Designing an antibody Fv against a DUF86 domain-containing protein

The target, a DUF86 domain-containing protein from the Patescibacteria group: MKKTDLVYVQDMIASINQIEKFLKETDFDGFVQDDRTQFAVFYALEVVGEAANKLSKEFRAENSQVPVREAVEMRNILIHGYDEIKLEIVWKTIYDHVFPLRKQLEEIAANIPLDQR

The starting Fv: VH: QVQLQQSGPRLVRPSQTLSLTCAISGDSVSKSLVLWSWIRQSPSRGLEWLGRTLGDENSSNDYAVSVKSRITVNPDTSRNQFTLQLNSVTPEDTALYYCARSEIPFLNIRSTHFQYWGQGTLVTVSS VL: QSALTQPASVSGSPGQSITISCTGTSSNVGNGKYVNWYQQHPDKAPKVLLYEVNRRASGVSSRFSGSKSGNTASLTISGLQAEDQADYHCSSYAKGNPVVFGGGTKLTVL

Folding the sequences together gives this model.
């Protein structure tokens, strides 16, 4: 992977941390009723996908278990696919895919050799 | 391995309700980010998607415009199955009916495709 | 009437390559929309071959490939074999219906 990939990995982790903060003590019904939190979450998800899109081909080849393509397409749906967004699916995606993605990225970041800076 | 087993009557009279059941093994009907669909096939119209459910109790369902006024798709978590009800049938509803399973990768419903299919149930609507 | 147009039939000889087209509009095939392809043998349920235009489903031979140009998606079968004789269906999104199928193409292997 390239040295700049760590920056994008850390940007993704930071944005996912913000999503967790925005959803703290919120259940799905609360999320549906709170359009401010919805917009904050959508923006943070877009940032995750934008940073994922900047990840090098080398990173993607070395870490094929990371769902980079799916994260990039998530951003595209949020920006261009407004008629396909369902809050129920957003909620499930965060818990089933986006939070597990953070764990994968944290492990990768922790294992990057210092000489690759 | 996921398997879908269909059941229901093969003959339905016009104006009645067509009811079919799709029993699921190897998976849960309520599994997160999984869509359960009904699709039918006839010589005149080919494959025609009818509707889908996310499989939980308050799921958001989508229905094809052509049948939206007559169709209901219901998950049943206690029996691990989902059903099709199509009201006020006519002979034009005669078809081979399939149930099918698809997954949503992240929030991208554009990427859904039908990986698992039931065996098909030929339903004839005739007096 | 299907929103996706496929040829009713195509034929080829063993070893040849054939292409099946699926034509729609910018709202269902073009503009980043996805197309899926299904194979259906007689008296069998359809089986997914390709999704997201060109991604092969698990266990699908590399002889099956997909592409898209403008409002037309294409399924290409190389090294045609007798067992490839089947019906082939494309599917996509259309306005008002999250899933639509093409009319289907009957492939005959001569």
């Amino acid at each position: 992977m390239k040295k700049t990939d760590l920056v994008y990995v850390q940007d993704m982790i930071a944005s996912i941390n913000q999503i967790e903060k925005f959803l703290k003590e919120t259940d799905f019904d609360g999320f549906v009723q709170d359009d401010r939190t919805q917009f904050a979450v959508f923006y943070a998800l877009e940032v995750v996908g934008e940073a994922a899109n900047k990840l090098s081909k080398e990173f993607r080849a070395e870490n094929s278990q990371v769902p980079v393509r799916e994260a990039v397409e998530m951003r595209n749906i949020l920006i261009h696919g407004y008629d396909e967004i369902k809050l129920e699916i957003v909620w499930k995606t965060i818990y089933d895919h986006v939070f597990p993605l953070r764990k994968q990225l944290e492990e990768i970041a922790a294992n990057i050799p210092l000489d690759q800076r | 391995q996921v398997q879908l087993q269909q059941s229901g009557p093969r003959l339905v009279r016009p104006s009645q309700t067509l009811s079919l059941t799709c029993a699921i093994s190897g998976d849960s009907v309520s599994k997160s980010l999984v869509l359960w669909s009904w699709i039918r096939q006839s010589p005149s119209r080919g494959l025609e998607w009818l509707g889908r459910t996310l499989g939980d109790e308050n799921s958001s369902n989508d229905y094809a415009v052509s049948v939206k006024s007559r169709i209901t798709v219901n998950p049943d978590t206690s029996r691990n199955q989902f059903t099709l009800q199509l009201n006020s049938v006519t002979p034009e509803d005669t078809a081979l009916y399939y149930c099918a399973r698809s997954e949503i990768p992240f929030l991208n419903i554009r990427s859904t495709h039908f990986q698992y299919w039931g065996q098909g149930t030929l339903v004839t609507v005739s007096s | 009437q299907s929103a996706l147009t496929q040829p009713a039939s195509v034929s080829g000889s063993p070893g040849q390559s054939i292409t099946i087209s699926c034509t729609g509009t910018s709202s269902n095939v073009g503009n980043g929309k996805y197309v899926n392809w299904y194979q259906q043998h007689p008296d069998k349920a359809p089986k997914v071959l390709l999704y997201e235009v060109n991604r092969r489903a698990s266990g699908v031979s590399s002889r099956f490939s997909g592409s898209k140009s403008g409002n037309t998606a294409s399924l290409t079968i190389s090294g045609l074999q007798a067992e490839d004789q089947a019906d082939y269906h494309c599917s996509s999104y259309a306005k008002g219906n999250p899933v639509v199928f093409g009319g289907g193409t009957k492939l005959t292997v001569l």

The site is mostly helical and runs from target Pro67 to Leu101. It offers nonpolar side chains, including Met74, Ile77, Leu78 and Ile89, among charged ones such as Arg69, Glu73, Glu84, Lys86, Lys92 and Asp96. In the starting design, CDR-H3 lies against the nonpolar group, while salt bridges join VH Asp56 to target Lys92, VH Asp62 to target Lys86, VH Arg110 to target Glu84 and VL Glu52 to target Arg69.

Binder residues are labelled VH or VL, and numbering is sequential along each chain. Each round makes one swap in the incumbent, the best design so far. All structures and outcomes here are computed predictions, not measurements, and real binding may differ.

1. VH Asn108Tyr, in CDR-H3, is expected to hurt badly. The asparagine rests against target Ile77, whereas the tyrosine variant cannot be placed reliably on the target, so there are no new contacts to compare. One possible reading is that a large aromatic ring does not fit this part of the loop. The starting design remains the incumbent.

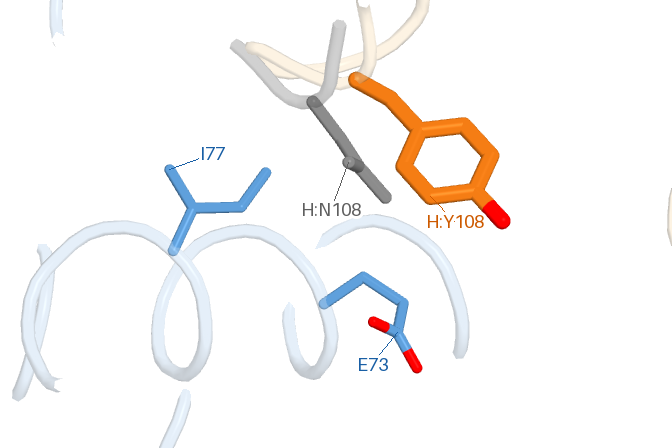
VH Asn108Tyr beside target Glu73 and Ile77, with the old side chain in gray, the new one in orange and target residues in blue. These views use one predicted model apiece and draw its polar contacts as dashes; the discussion ignores those that don't recur across predictions.

2. VH Ser32Asn, in CDR-H1, is expected to make little difference. The serine hydrogen-bonds to target Asp96. Asparagine keeps that bond and adds packing against target Lys92 and Asp96, while VH Phe106 loses contact with target Val98. Either small polar side chain seems able to serve the aspartate, and the serine stays.

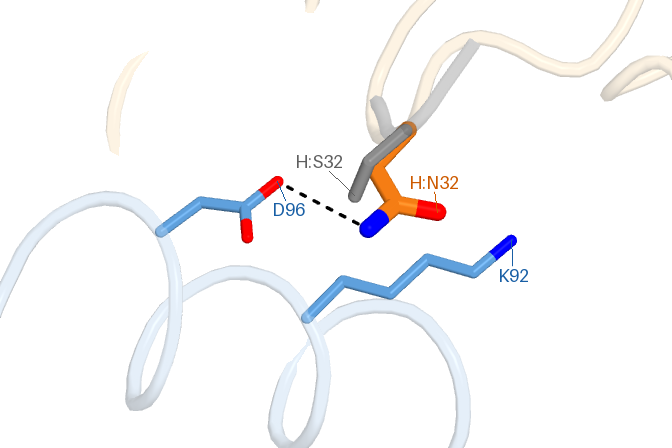
VH Ser32Asn with target Lys92 and Asp96.

3. With VH Phe106His, in CDR-H3, the swap is expected to hurt severely. The phenylalanine nestles among target Pro67, Glu70, Ala71, Met74, Thr93, His97 and Val98, and makes a backbone hydrogen bond to Thr93. With histidine, no dependable model of the complex emerges. A smaller, more polar ring is probably a poor match for this largely nonpolar pocket, and the swap is dropped.

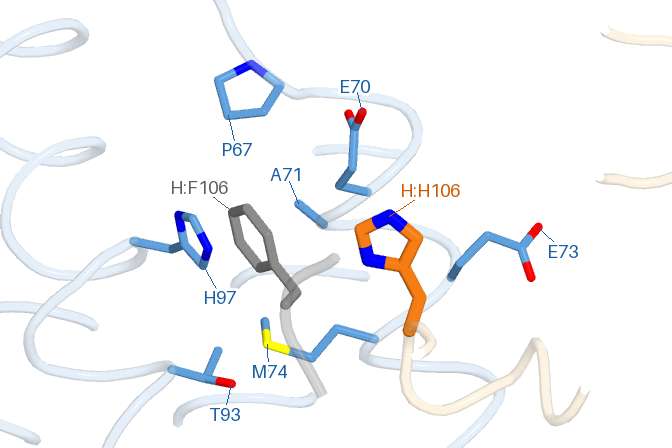
VH Phe106His laid onto the earlier design's pose, among target residues including Pro67, Met74, Thr93 and His97.

4. VH Phe106Tyr is expected neither to help nor to hurt. Tyrosine keeps most of the phenylalanine's neighbours, giving up target Val98 and the backbone hydrogen bond to target Thr93. Set beside round 3, this suggests that the pocket suits a six-membered aromatic ring and tolerates an added hydroxyl without rewarding it. The incumbent keeps its phenylalanine.

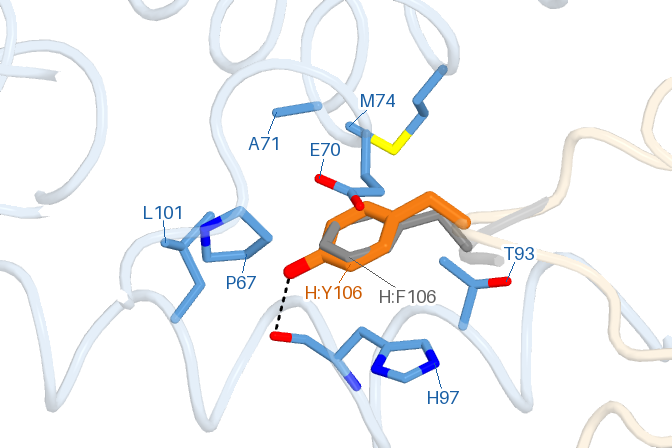
VH Phe106Tyr among target Pro67, Glu70, Ala71, Met74, Thr93, His97 and Leu101.

5. From VH Ser60Tyr, in CDR-H2, no real change is expected. The serine only grazes target Lys86 and Glu88, and the tyrosine settles against Lys86. An aromatic ring can lie along the carbon chain of a lysine, but here that contact appears to add little. The swap is not kept.

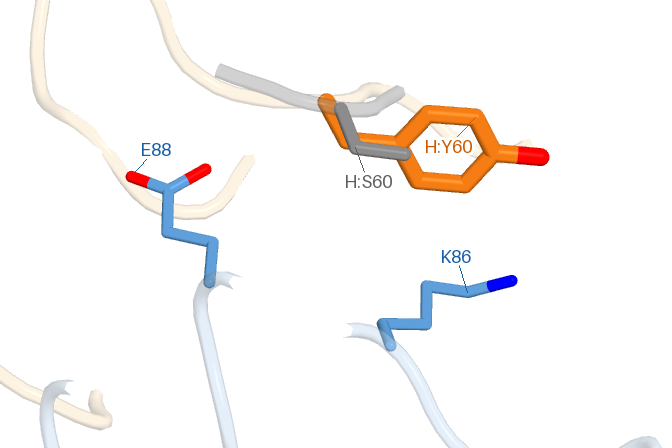
VH Ser60Tyr near target Lys86 and Glu88.

6. VH Asn58Ile, also in CDR-H2, is expected to leave the design about level. The asparagine has no consistent partner on the target, while isoleucine reaches target Phe28, outside the main site. VH Asp56 also ceases to sit near the like-charged target Glu88. Both changes look favorable, so the contacts do not explain the lack of gain. The incumbent stands.

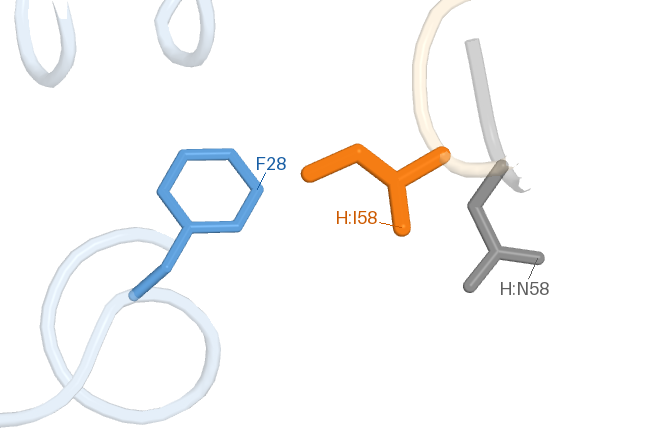
VH Asn58Ile with target Phe28.

7. VH Pro105Leu, in CDR-H3, is expected to help greatly. The residue itself hardly meets the target: proline brushes target Glu70, and leucine brushes target His97. The larger changes are next door. VH Phe106 trades its backbone hydrogen bond to target Thr93 for one to His97, and gains packing with target Leu101 while losing it with Ala71 and Thr93. VH Leu107 picks up target Ile89. Proline restricts the backbone, so replacing it plausibly lets the loop seat its nonpolar side chains better. This variant becomes the incumbent.

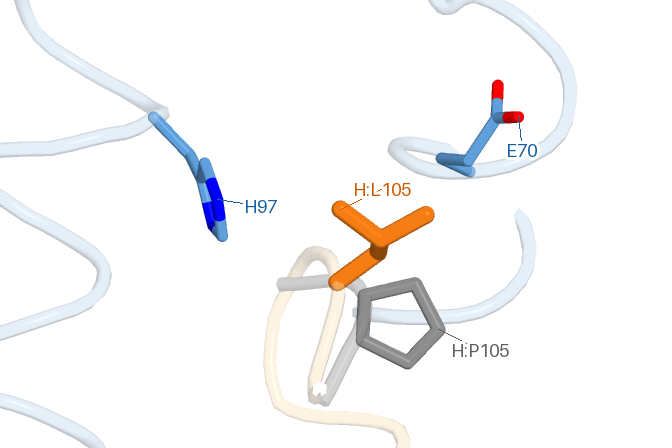
VH Pro105Leu with target Glu70 and His97.

8. VH Leu107Ser, further along CDR-H3, is expected to hurt a great deal. In the incumbent, the leucine fits against target Met74, Leu78, Ile89, Val90 and Thr93. The serine variant yields no trustworthy bound arrangement. A short hydroxyl side chain presumably cannot cover this hydrophobic patch, and the leucine is retained.

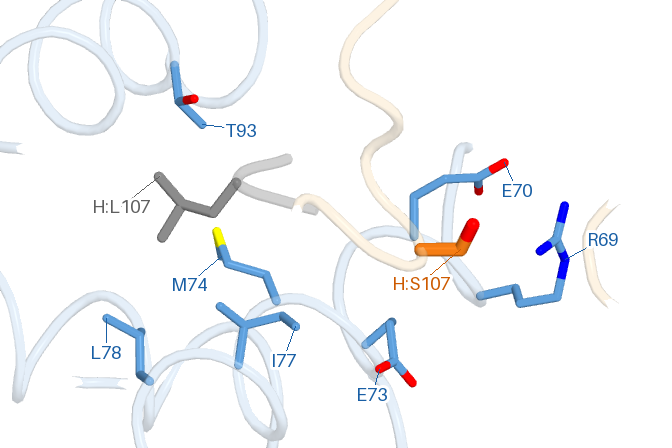
VH Leu107Ser laid onto the earlier design's pose, with target residues including Met74, Ile77, Leu78 and Thr93.

9. For VH Glu57Ser, in CDR-H2, the expected effect is neutral. The glutamate makes no lasting contact, whereas serine hydrogen-bonds to target Glu88. VH Ser60 switches its hydrogen bond from target Lys86 to Glu88, VH Leu33 gains target Asp96, and VH Arg110 loses target Ile77. These gains and losses may simply cancel. The swap is not carried forward.

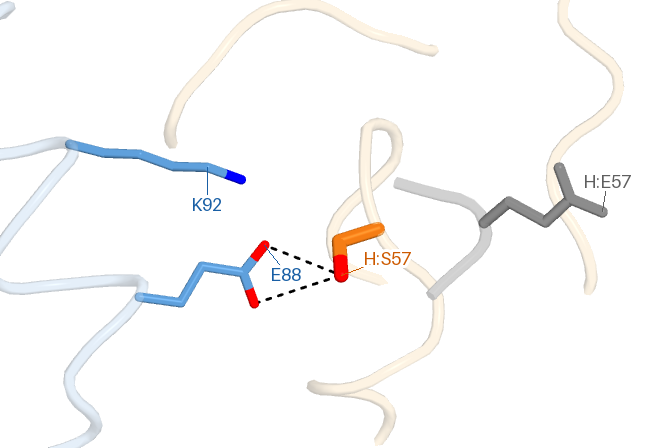
VH Glu57Ser near target Glu88 and Lys92.

10. VH Leu107Met is expected to do about as well as the incumbent. Methionine keeps the leucine's packing partners, also reaches target Ile85, and has a backbone hydrogen bond to target Thr93. Elsewhere, packing is lost between VH Arg110 and target Ile77, and between VL Tyr34 and target Glu73. Together with round 8, this implies that the position needs nonpolar bulk more than one exact shape. Leucine stays.

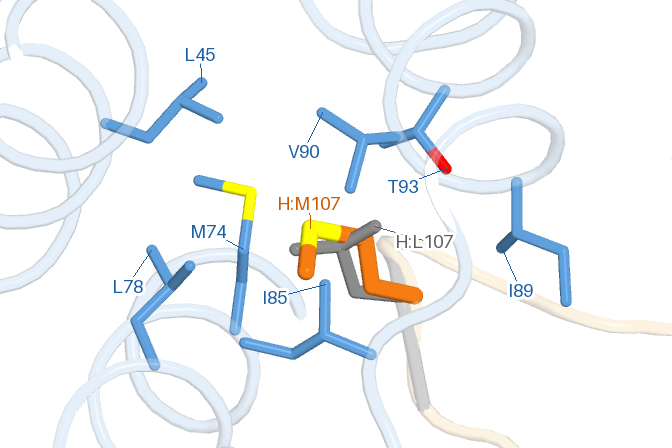
VH Leu107Met among target residues including Met74, Leu78, Ile85, Ile89, Val90 and Thr93.

11. VH Ser32Tyr, in CDR-H1, is expected to hurt. The tyrosine leans on target Lys92 and Asp96, but the serine's hydrogen bond to Asp96 is gone. In round 2, on the starting design, asparagine touches the same residues, keeps the bond and costs nothing. The likely problem is therefore the lost bond, the bulk of the ring, or both. The incumbent is unchanged.

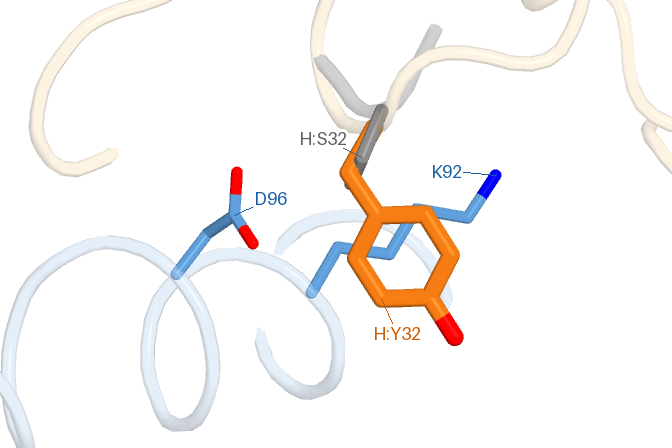
VH Ser32Tyr with target Lys92 and Asp96.

12. VL Gly32Tyr, in CDR-L1, is expected to help by a wide margin. Neither glycine nor tyrosine holds a steady contact with the target, yet new salt bridges appear from VL Lys33 to target Glu73 and from VL Lys95 to target Asp83. Glycine is unusually flexible, so a larger residue may steady the light-chain loops and present the lysines to these acids, although the contacts do not show how. The swap joins VH Pro105Leu in the incumbent.

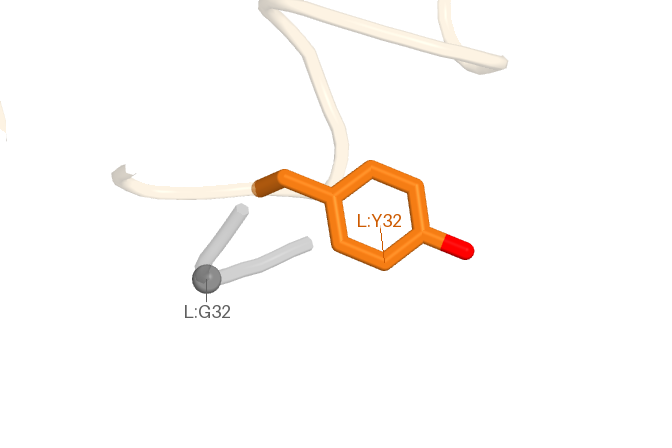
VL Gly32Tyr, with no target residue close enough to be drawn.

13. Back in CDR-H3, VH Phe106Thr is expected to hurt sharply. The phenylalanine now contacts target Pro67, Glu70, Met74, His97, Val98 and Leu101, with a backbone hydrogen bond to His97. Threonine retains only the packing with Glu70 and His97. Hydrogen bonds from the VH Leu107 backbone to target Thr93 and from VL Tyr34 to target Glu73 also disappear, while VH Ile109 shifts from target Glu84 to Ile89 and VH Leu54 gains target Glu88. Threonine seems too small to fill the pocket, and the swap is rejected.

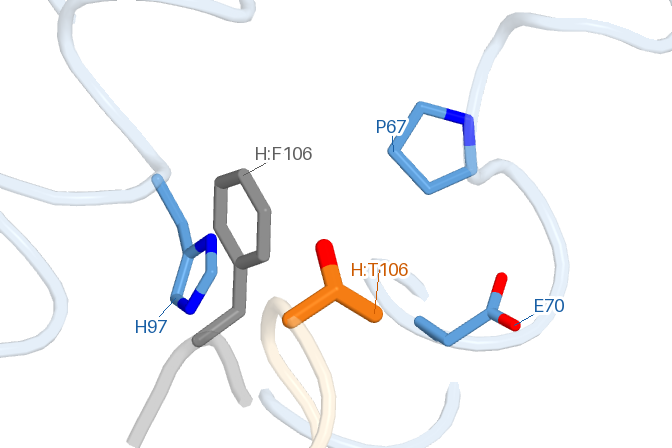
VH Phe106Thr, with the old binder laid onto the new pose, beside target Pro67, Glu70 and His97.

14. VL Lys95Tyr, in CDR-L3, is expected to have no appreciable effect. The lysine's salt bridge to target Asp83 gives way to a hydrogen bond from tyrosine to the same residue. The aspartate apparently accepts either a charged or a neutral donor, and the lysine remains.

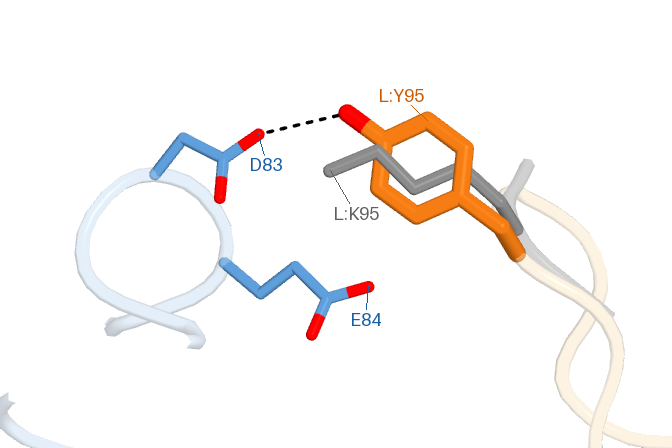
VL Lys95Tyr near target Asp83 and Glu84.

The best design is the incumbent from round 12, which carries VH Pro105Leu and VL Gly32Tyr. It is predicted to be far better than the start, and its interface is modelled with confidence.

The final Fv: VH: QVQLQQSGPRLVRPSQTLSLTCAISGDSVSKSLVLWSWIRQSPSRGLEWLGRTLGDENSSNDYAVSVKSRITVNPDTSRNQFTLQLNSVTPEDTALYYCARSEILFLNIRSTHFQYWGQGTLVTVSS VL: QSALTQPASVSGSPGQSITISCTGTSSNVGNYKYVNWYQQHPDKAPKVLLYEVNRRASGVSSRFSGSKSGNTASLTISGLQAEDQADYHCSSYAKGNPVVFGGGTKLTVL

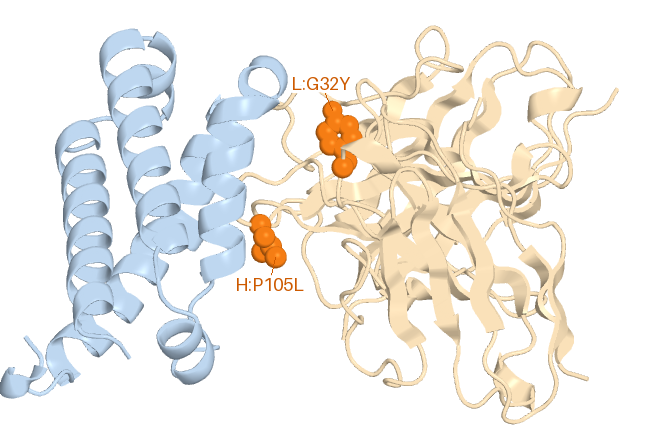
The whole final complex, with the target in pale blue, the binder in pale orange and the side chains changed by VH Pro105Leu and VL Gly32Tyr as orange spheres.

Against this target, the predictions favor a hydrophobic CDR-H3 core. VH 106 calls for a large aromatic side chain, phenylalanine or tyrosine, in the pocket around target Pro67, Met74 and His97. VH 107 calls for a sizeable nonpolar one, leucine or methionine, against target Met74, Leu78, Ile89 and Val90. Leucine is favored over proline at VH 105, and tyrosine over glycine at VL 32, probably because they position the residues that do touch the target.

Around that core, the predictions favor polar partners for the target's charges: a small hydrogen-bonding residue at VH 32 for target Asp96, and lysine or tyrosine at VL 95 for target Asp83. The best model also pairs VL Lys33 with target Glu73 and keeps the starting salt bridges, though no round swaps those residues. The choices to avoid are histidine or threonine at VH 106, serine at VH 107, and tyrosine at VH 108 or VH 32. Extra contacts from VH 57, 58 or 60 are tolerated but bring no expected gain.